# Interface mutations in a minibinder against a Maf-like protein

This site on a Maf-like protein from commelinids mixes nonpolar prolines, leucines and valines with charged and polar side chains. A binder has to cover the nonpolar surface while leaving the polar groups either hydrated or paired.

Target sequence: MAAAPIPASPQPFKLILGSSSVARKHILTEMGLEFEVRTADIDEKSIRRENPDELVTVLAEAKADAIMSRLNISDYQKEGDRPTLLITSDIVVVHEGIIREKPTTKEEARQFLKGYSGSHVSTVGSVVVTNLTTGKRLGSLDKAEVYFHDIPDEVIENLIDEGVVFRVAGGLLLEHPLTLPFVEAVVGSSDSVMGISKDLANKLIQEALSV

Starting 74-residue minibinder: MKYVKRYFFNENGELFSYTKYYKIVYFKLLDEDISEEEIKKMSKEEMKEKLQEYQDYYSSKLPGITLKLELVEE

Co-folded model of the target and the binder:
Amino acid sequence: MAAAPIPASPQPFKLILGSSSVARKHILTEMGLEFEVRTADIDEKSIRRENPDELVTVLAEAKADAIMSRLNISDYQKEGDRPTLLITSDIVVVHEGIIREKPTTKEEARQFLKGYSGSHVSTVGSVVVTNLTTGKRLGSLDKAEVYFHDIPDEVIENLIDEGVVFRVAGGLLLEHPLTLPFVEAVVGSSDSVMGISKDLANKLIQEALSV
Amino acid sequence: MKYVKRYFFNENGELFSYTKYYKIVYFKLLDEDISEEEIKKMSKEEMKEKLQEYQDYYSSKLPGITLKLELVEE
């Protein structure tokens, strides 16, 4: 059941989502949150780590730092104003020990999707919440595993032809109608696979608001 | 609050997957270019017609699998 309650109005904090991800916007909307979006506009490819946990953590923090560098922080530290939180994240797919980011060619996307058929992947994500009012920053890893039935080659080609696979880590869009029937199981939260666990985001937001 | 229920059936007509989504989320999942304003302006009949188009399209792209989409009030 994905029915999120309408939040009590007014929300006792302001929220900035530091992501252009459609899935992450939808997840926060389903949580009933009010937020504005700011893109980090960083060169993610220039940030490399062999360890996926480190990679997604450094990327989520780099996104937060880049967004903050374009803000006047004193605007968020005024007495009487609601605290402002910035949430950033990153996610990669790990298949057979290899980190899979967004595919850039049809051939790469095909390789990824064929590799998932009859196999499994891990999604390794991070969620970082920065309280712009207090300077407090919290972070956590956000992991899941996805197991697949055999995926027919025709379905793989149809996914590639739609083009959405080029906008998601590993070419993996869990709830897409062409993907979802071939998902055998998810270990963890489907929200984690889609980009941010709702429970984790809520937990970190609450912790960021506390002293 | 309005939802879309999504069902997948196998070749034998047996249900094997079912989920319920907020309608705005699901329309944007299927068509990233559709705006929230566009979705909010759609009549119930327009939404049903669009969901029928999606289910027919994706059913035609899924060997041995049928997608069904149902608009649900509440």

All structures and effects described here are computed, and none is measured in the laboratory. Mutations are always in the binder, and each mutant is compared with the parent sequence, the best design up to that point.

## The sheet and the helix 3 region

The predicted affinity of Arg6Leu/Phe8Val is essentially unaltered. Position 6 trades target Leu180 for Pro177, and where Phe8 covers target Pro177, Leu180 and Pro181, the smaller valine reaches only Pro181. This patch appears to tolerate some nonpolar rearrangement, but the pair is not carried forward.

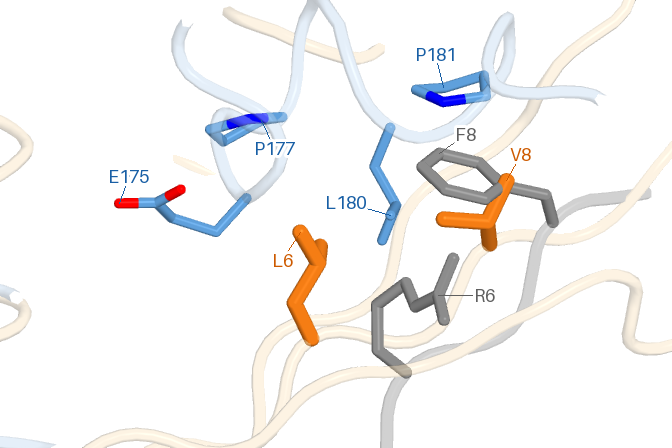
Arg6Leu/Phe8Val is shown with old side chains in gray, new ones in orange, and target Glu175, Pro177, Leu180 and Pro181 in blue. Each close-up shows one of several predicted models, with close polar atoms joined by dashes; the text goes by what most predictions agree on, which may be fewer bonds.

For Lys20Glu/Tyr57Ser, the predicted outcome is a large loss of affinity. In the parent sequence, Lys20 has no steady partner and Tyr57 only grazes target Glu162. The mutant cannot be placed reliably on the target, and these sparse contacts do not explain why.

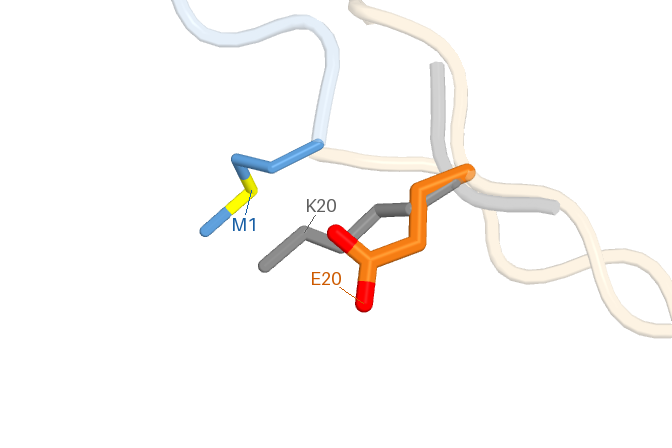
Lys20Glu is overlaid on the parent pose, with target Met1.

The computed verdict on Pro63Lys is that it strongly destabilizes binding. Binder Pro63 sits in the loop after helix 3, against target Val155, and the mutant has no dependable bound pose. A flexible, charged lysine may sacrifice both the nonpolar fit and the backbone restraint of proline.

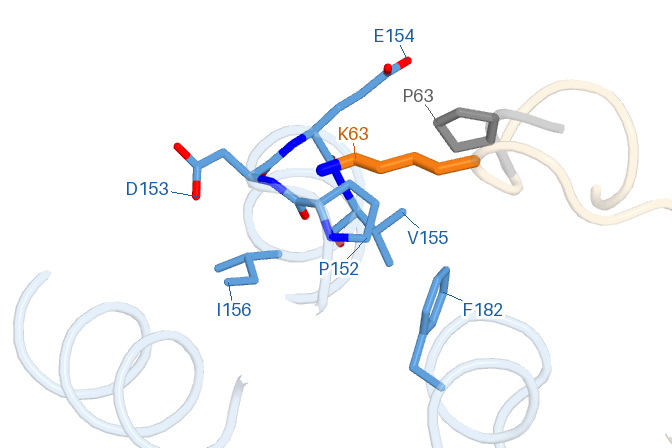
Pro63Lys is overlaid on the parent pose, near target Pro152, Val155 and Phe182.

Predicted binding strength for Tyr22Asn/Lys61Ser is far lower than for the parent sequence. Tyr22 on strand 2 originally rests against target Ala3 and Glu30, and Lys61 on helix 3 against target Asn158. Shortening both may remove useful packing, but the mutant's placement is uncertain and neither mutation can be singled out.

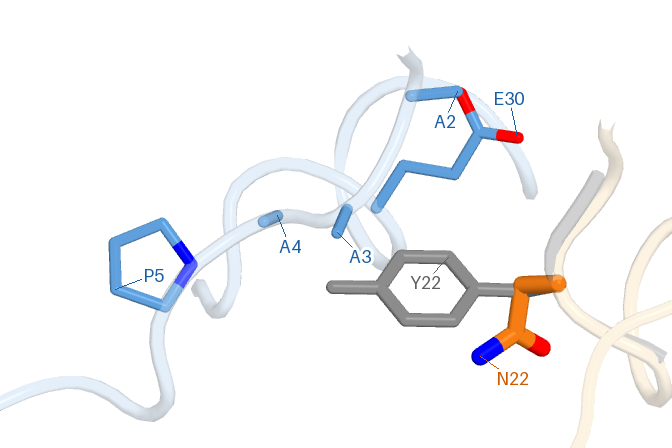
Tyr22Asn is superimposed on the parent pose, beside target Ala3 and Glu30.

The modelled affinity of Phe8Ala/Leu67Glu is compromised. The pair removes the ring covering target Pro177, Leu180 and Pro181, and puts a charge on strand 3 where leucine lightly brushes Pro177. No reliable complex emerges. Since valine at position 8 is tolerated alongside Arg6Leu, alanine may be too small, the glutamate unwelcome, or both.

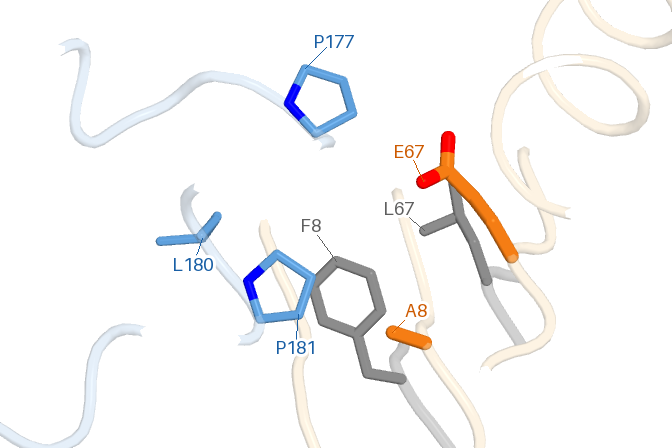
Phe8Ala/Leu67Glu is shown with target Pro177, Leu180 and Pro181.

## The junction of strand 2 and helix 1

For Tyr22Pro/Val25Tyr, the predicted outcome is a large gain of affinity. Position 22 leaves target Ala3 and Glu30 for His26. Whereas Val25 contacts target His26 and Glu30, Tyr25 lies against Val22 and His26 and hydrogen-bonds to Glu175, which loses its bond to binder Tyr21. A ring tipped with a hydroxyl plausibly suits this mixed surface, although the credit belongs to the pair. This mutant becomes the parent sequence.

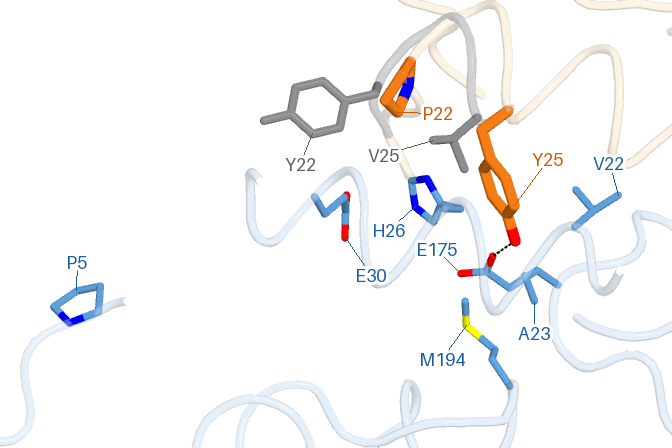
Tyr22Pro/Val25Tyr is shown with target Val22, His26, Glu30 and Glu175.

## Helix 3 and the following loop

Tyr57Lys/Lys61Asn is predicted to destabilize binding. Lys57 turns a glancing contact with target Glu162 into a salt bridge, while Asn61, like the lysine it replaces, touches and hydrogen-bonds to target Asn158. The contacts give no clear cause, though salt bridges often fail to repay the cost of displacing water.

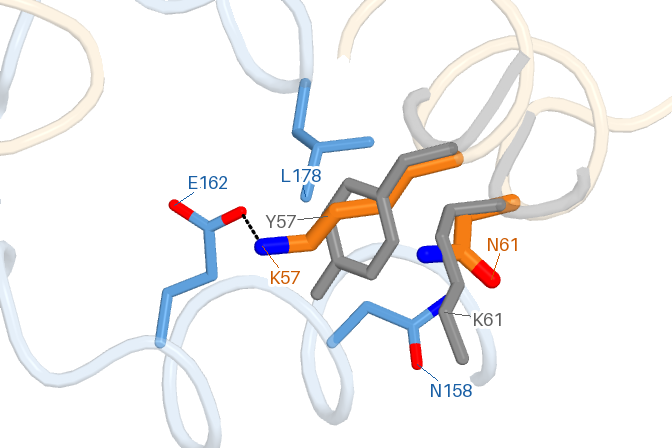
Tyr57Lys/Lys61Asn is shown with target Asn158, Glu162 and Leu178.

Computed binding strength for Leu62Pro is lower than for the parent sequence. Proline keeps leucine's contacts with target Leu178 and Phe182, but its neighbours shift: binder Lys61 moves its packing from target Asn158 to Leu178, Pro63 loses target Val155, and Ile65 gains target Pro181. Two consecutive prolines may distort the loop.

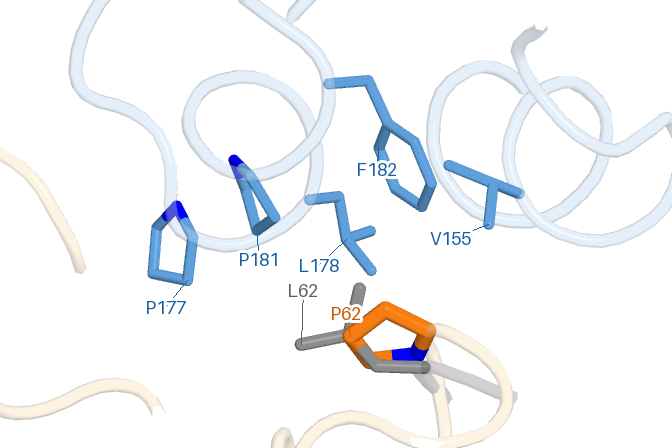
Leu62Pro is shown with target Val155, Leu178, Pro181 and Phe182.

## Strand 2

The predicted affinity of Thr19Ala is improved, and the mutation joins the parent sequence. Threonine only skims target Leu180, and alanine has no steady contact. Elsewhere, binder Leu29 gains target His176 and Ile65 gains target Pro181, while Arg6 loses a hydrogen bond to the target Glu175 backbone. The benefit is probably indirect, perhaps a small change in how the binder settles.

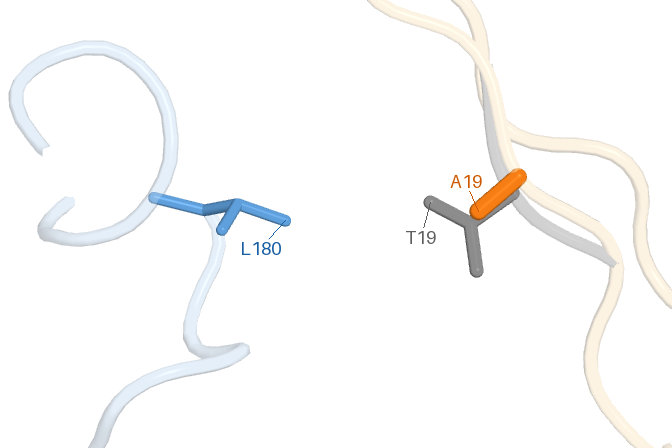
Thr19Ala is shown with target Leu180.

For Ser17Val, the expected outcome is a large loss of affinity. Neither residue steadily touches the target, and the one new contact, binder Leu62 with target Pro181, does not account for the result.

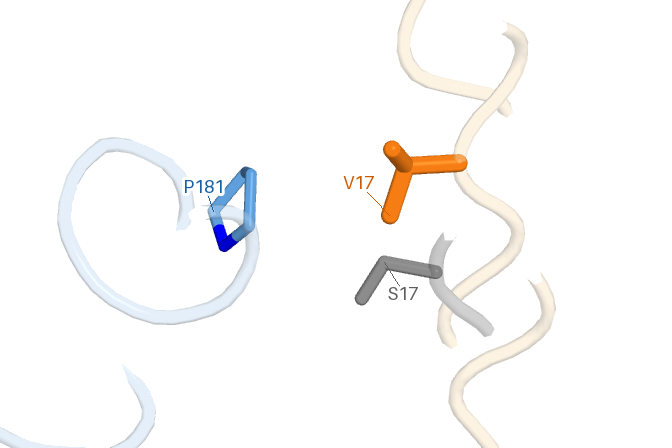
Ser17Val is shown near target Pro181, with the parent binder laid onto the mutant pose.

## Around the target's Glu162 and Glu175

The computed verdict on Pro22Asp/Leu29Tyr is that it destabilizes binding. Asp22 keeps little of proline's contact with target His26. On helix 1, Tyr29 adds hydrogen bonds to the backbone of target Glu175 and His176 but gives up leucine's contact with Leu173, and binder Tyr25 loses its bond to Glu175. The new bonds apparently do not offset these losses.

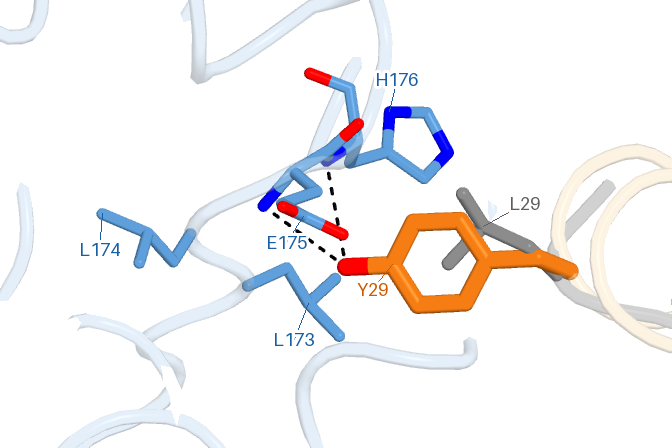
Leu29Tyr is shown with target Leu173, Glu175 and His176.

Predicted binding strength for Tyr57Thr is about level with the parent sequence, which is retained. The faint contact with target Glu162 disappears, as does that between binder Leu29 and target His176, suggesting that neither contributes much.

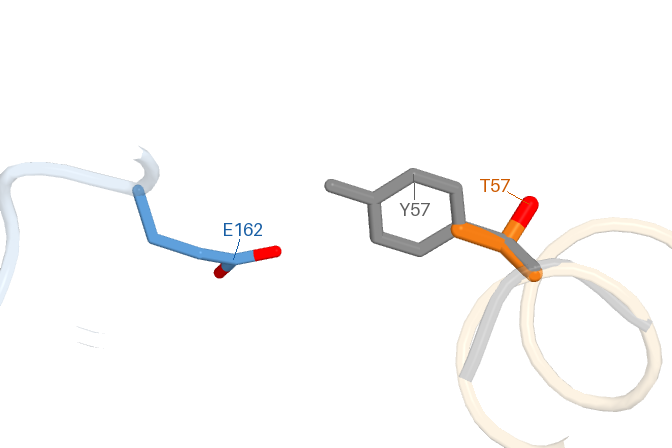
Tyr57Thr is shown with target Glu162.

The modelled affinity of Arg6Lys is compromised. On strand 1, the parent's arginine scarcely reaches target Leu180, whereas lysine packs against it and hydrogen-bonds to the Glu175 backbone. Other contacts form too, but binder Leu29 loses target His176 and Ile65 loses target Pro181. This mixed exchange offers no clear explanation.

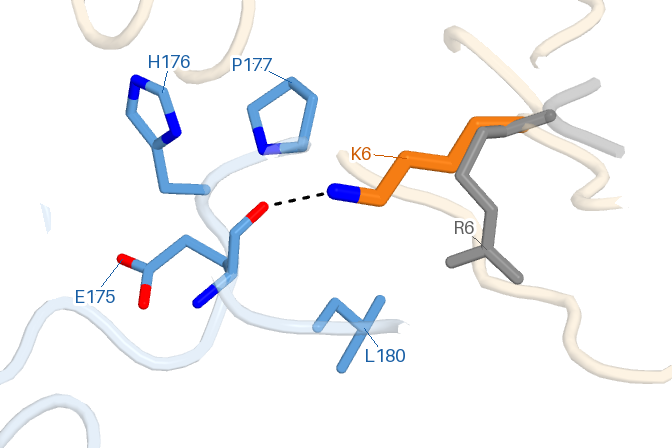
Arg6Lys is shown with target Glu175, His176, Pro177 and Leu180.

## The target's Val22 helix and Phe182 patch

For Pro22Ile/Leu62Phe, the predicted outcome is a large loss of affinity. In the parent sequence, Pro22 meets target His26 and Leu62 fits against target Leu178 and Phe182. The mutant has no trustworthy pose. Extra bulk at either site, or the loss of proline's rigidity, could be responsible.

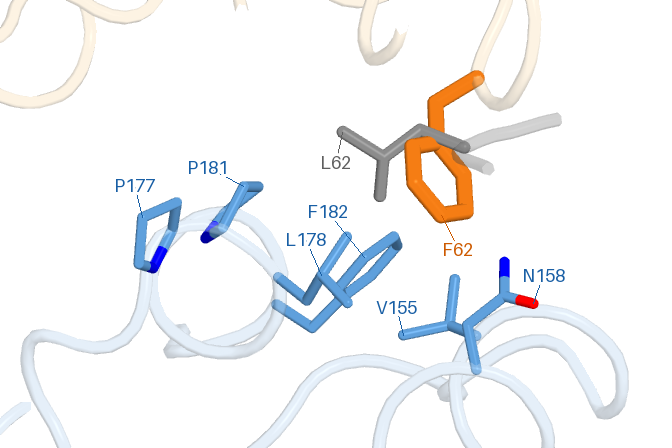
Leu62Phe is shown with target Leu178, Pro181 and Phe182.

Ile24Asp/Lys28Leu is predicted to stabilize binding, and both helix 1 mutations are kept. Position 24 has no steady target contact before or after, while Leu28 touches target Val22 as lysine does. Leucine may be the better partner for valine, and aspartate may suit a position away from the interface, but their effects are not separated.

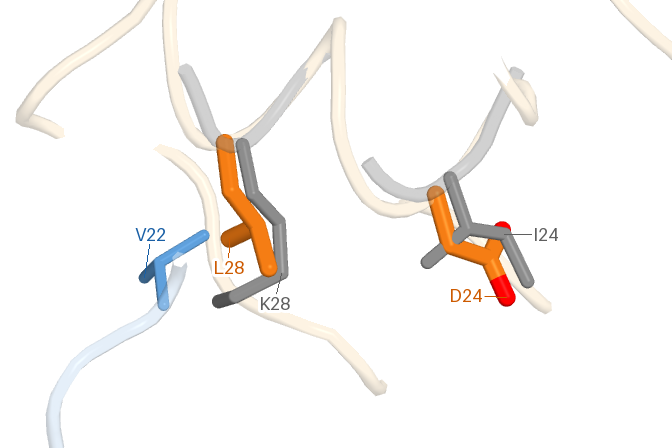
Ile24Asp/Lys28Leu is shown with target Val22.

## The whole interface

The best design carries Thr19Ala/Tyr22Pro/Ile24Asp/Val25Tyr/Lys28Leu. It is predicted to bind far better than the starting design, and its interface is modelled with confidence.

Final sequence: MKYVKRYFFNENGELFSYAKYPKDYYFLLLDEDISEEEIKKMSKEEMKEKLQEYQDYYSSKLPGITLKLELVEE

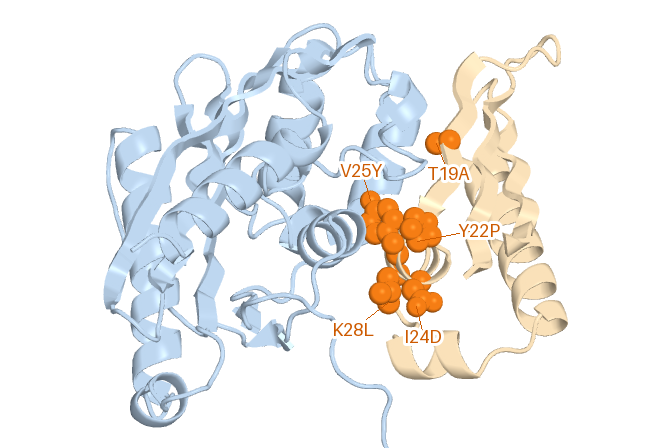
The final complex is shown with the target in pale blue, the binder in pale orange, and side chains that differ from the start as orange spheres.

The predictions favor nonpolar cover over target Pro177, Leu178, Leu180, Pro181 and Phe182, supplied by binder Phe8, Phe16, Leu30, Tyr58, Leu62 and Ile65, with Pro63 against target Pro152 and Val155. Along target Val22 and His26, they favor proline at binder position 22, leucine at 28, and a tyrosine at 25 that also hydrogen-bonds to target Glu175, although each arrives in a double mutant. Binder Leu29 lies against target Glu175 and His176. Polar pairs complete the modelled interface, among them binder Tyr58, Glu32 and Glu36 with target Glu162, Arg167 and Lys25, respectively, though these three are untested by mutation.

On strand 2, the predictions prefer the small Ser17 and Ala19 to β-branched residues. They disfavor lysine at binder positions 6 and 63 and proline at 62, and they give no reason to add hydrogen bonds or salt bridges at the expense of existing packing.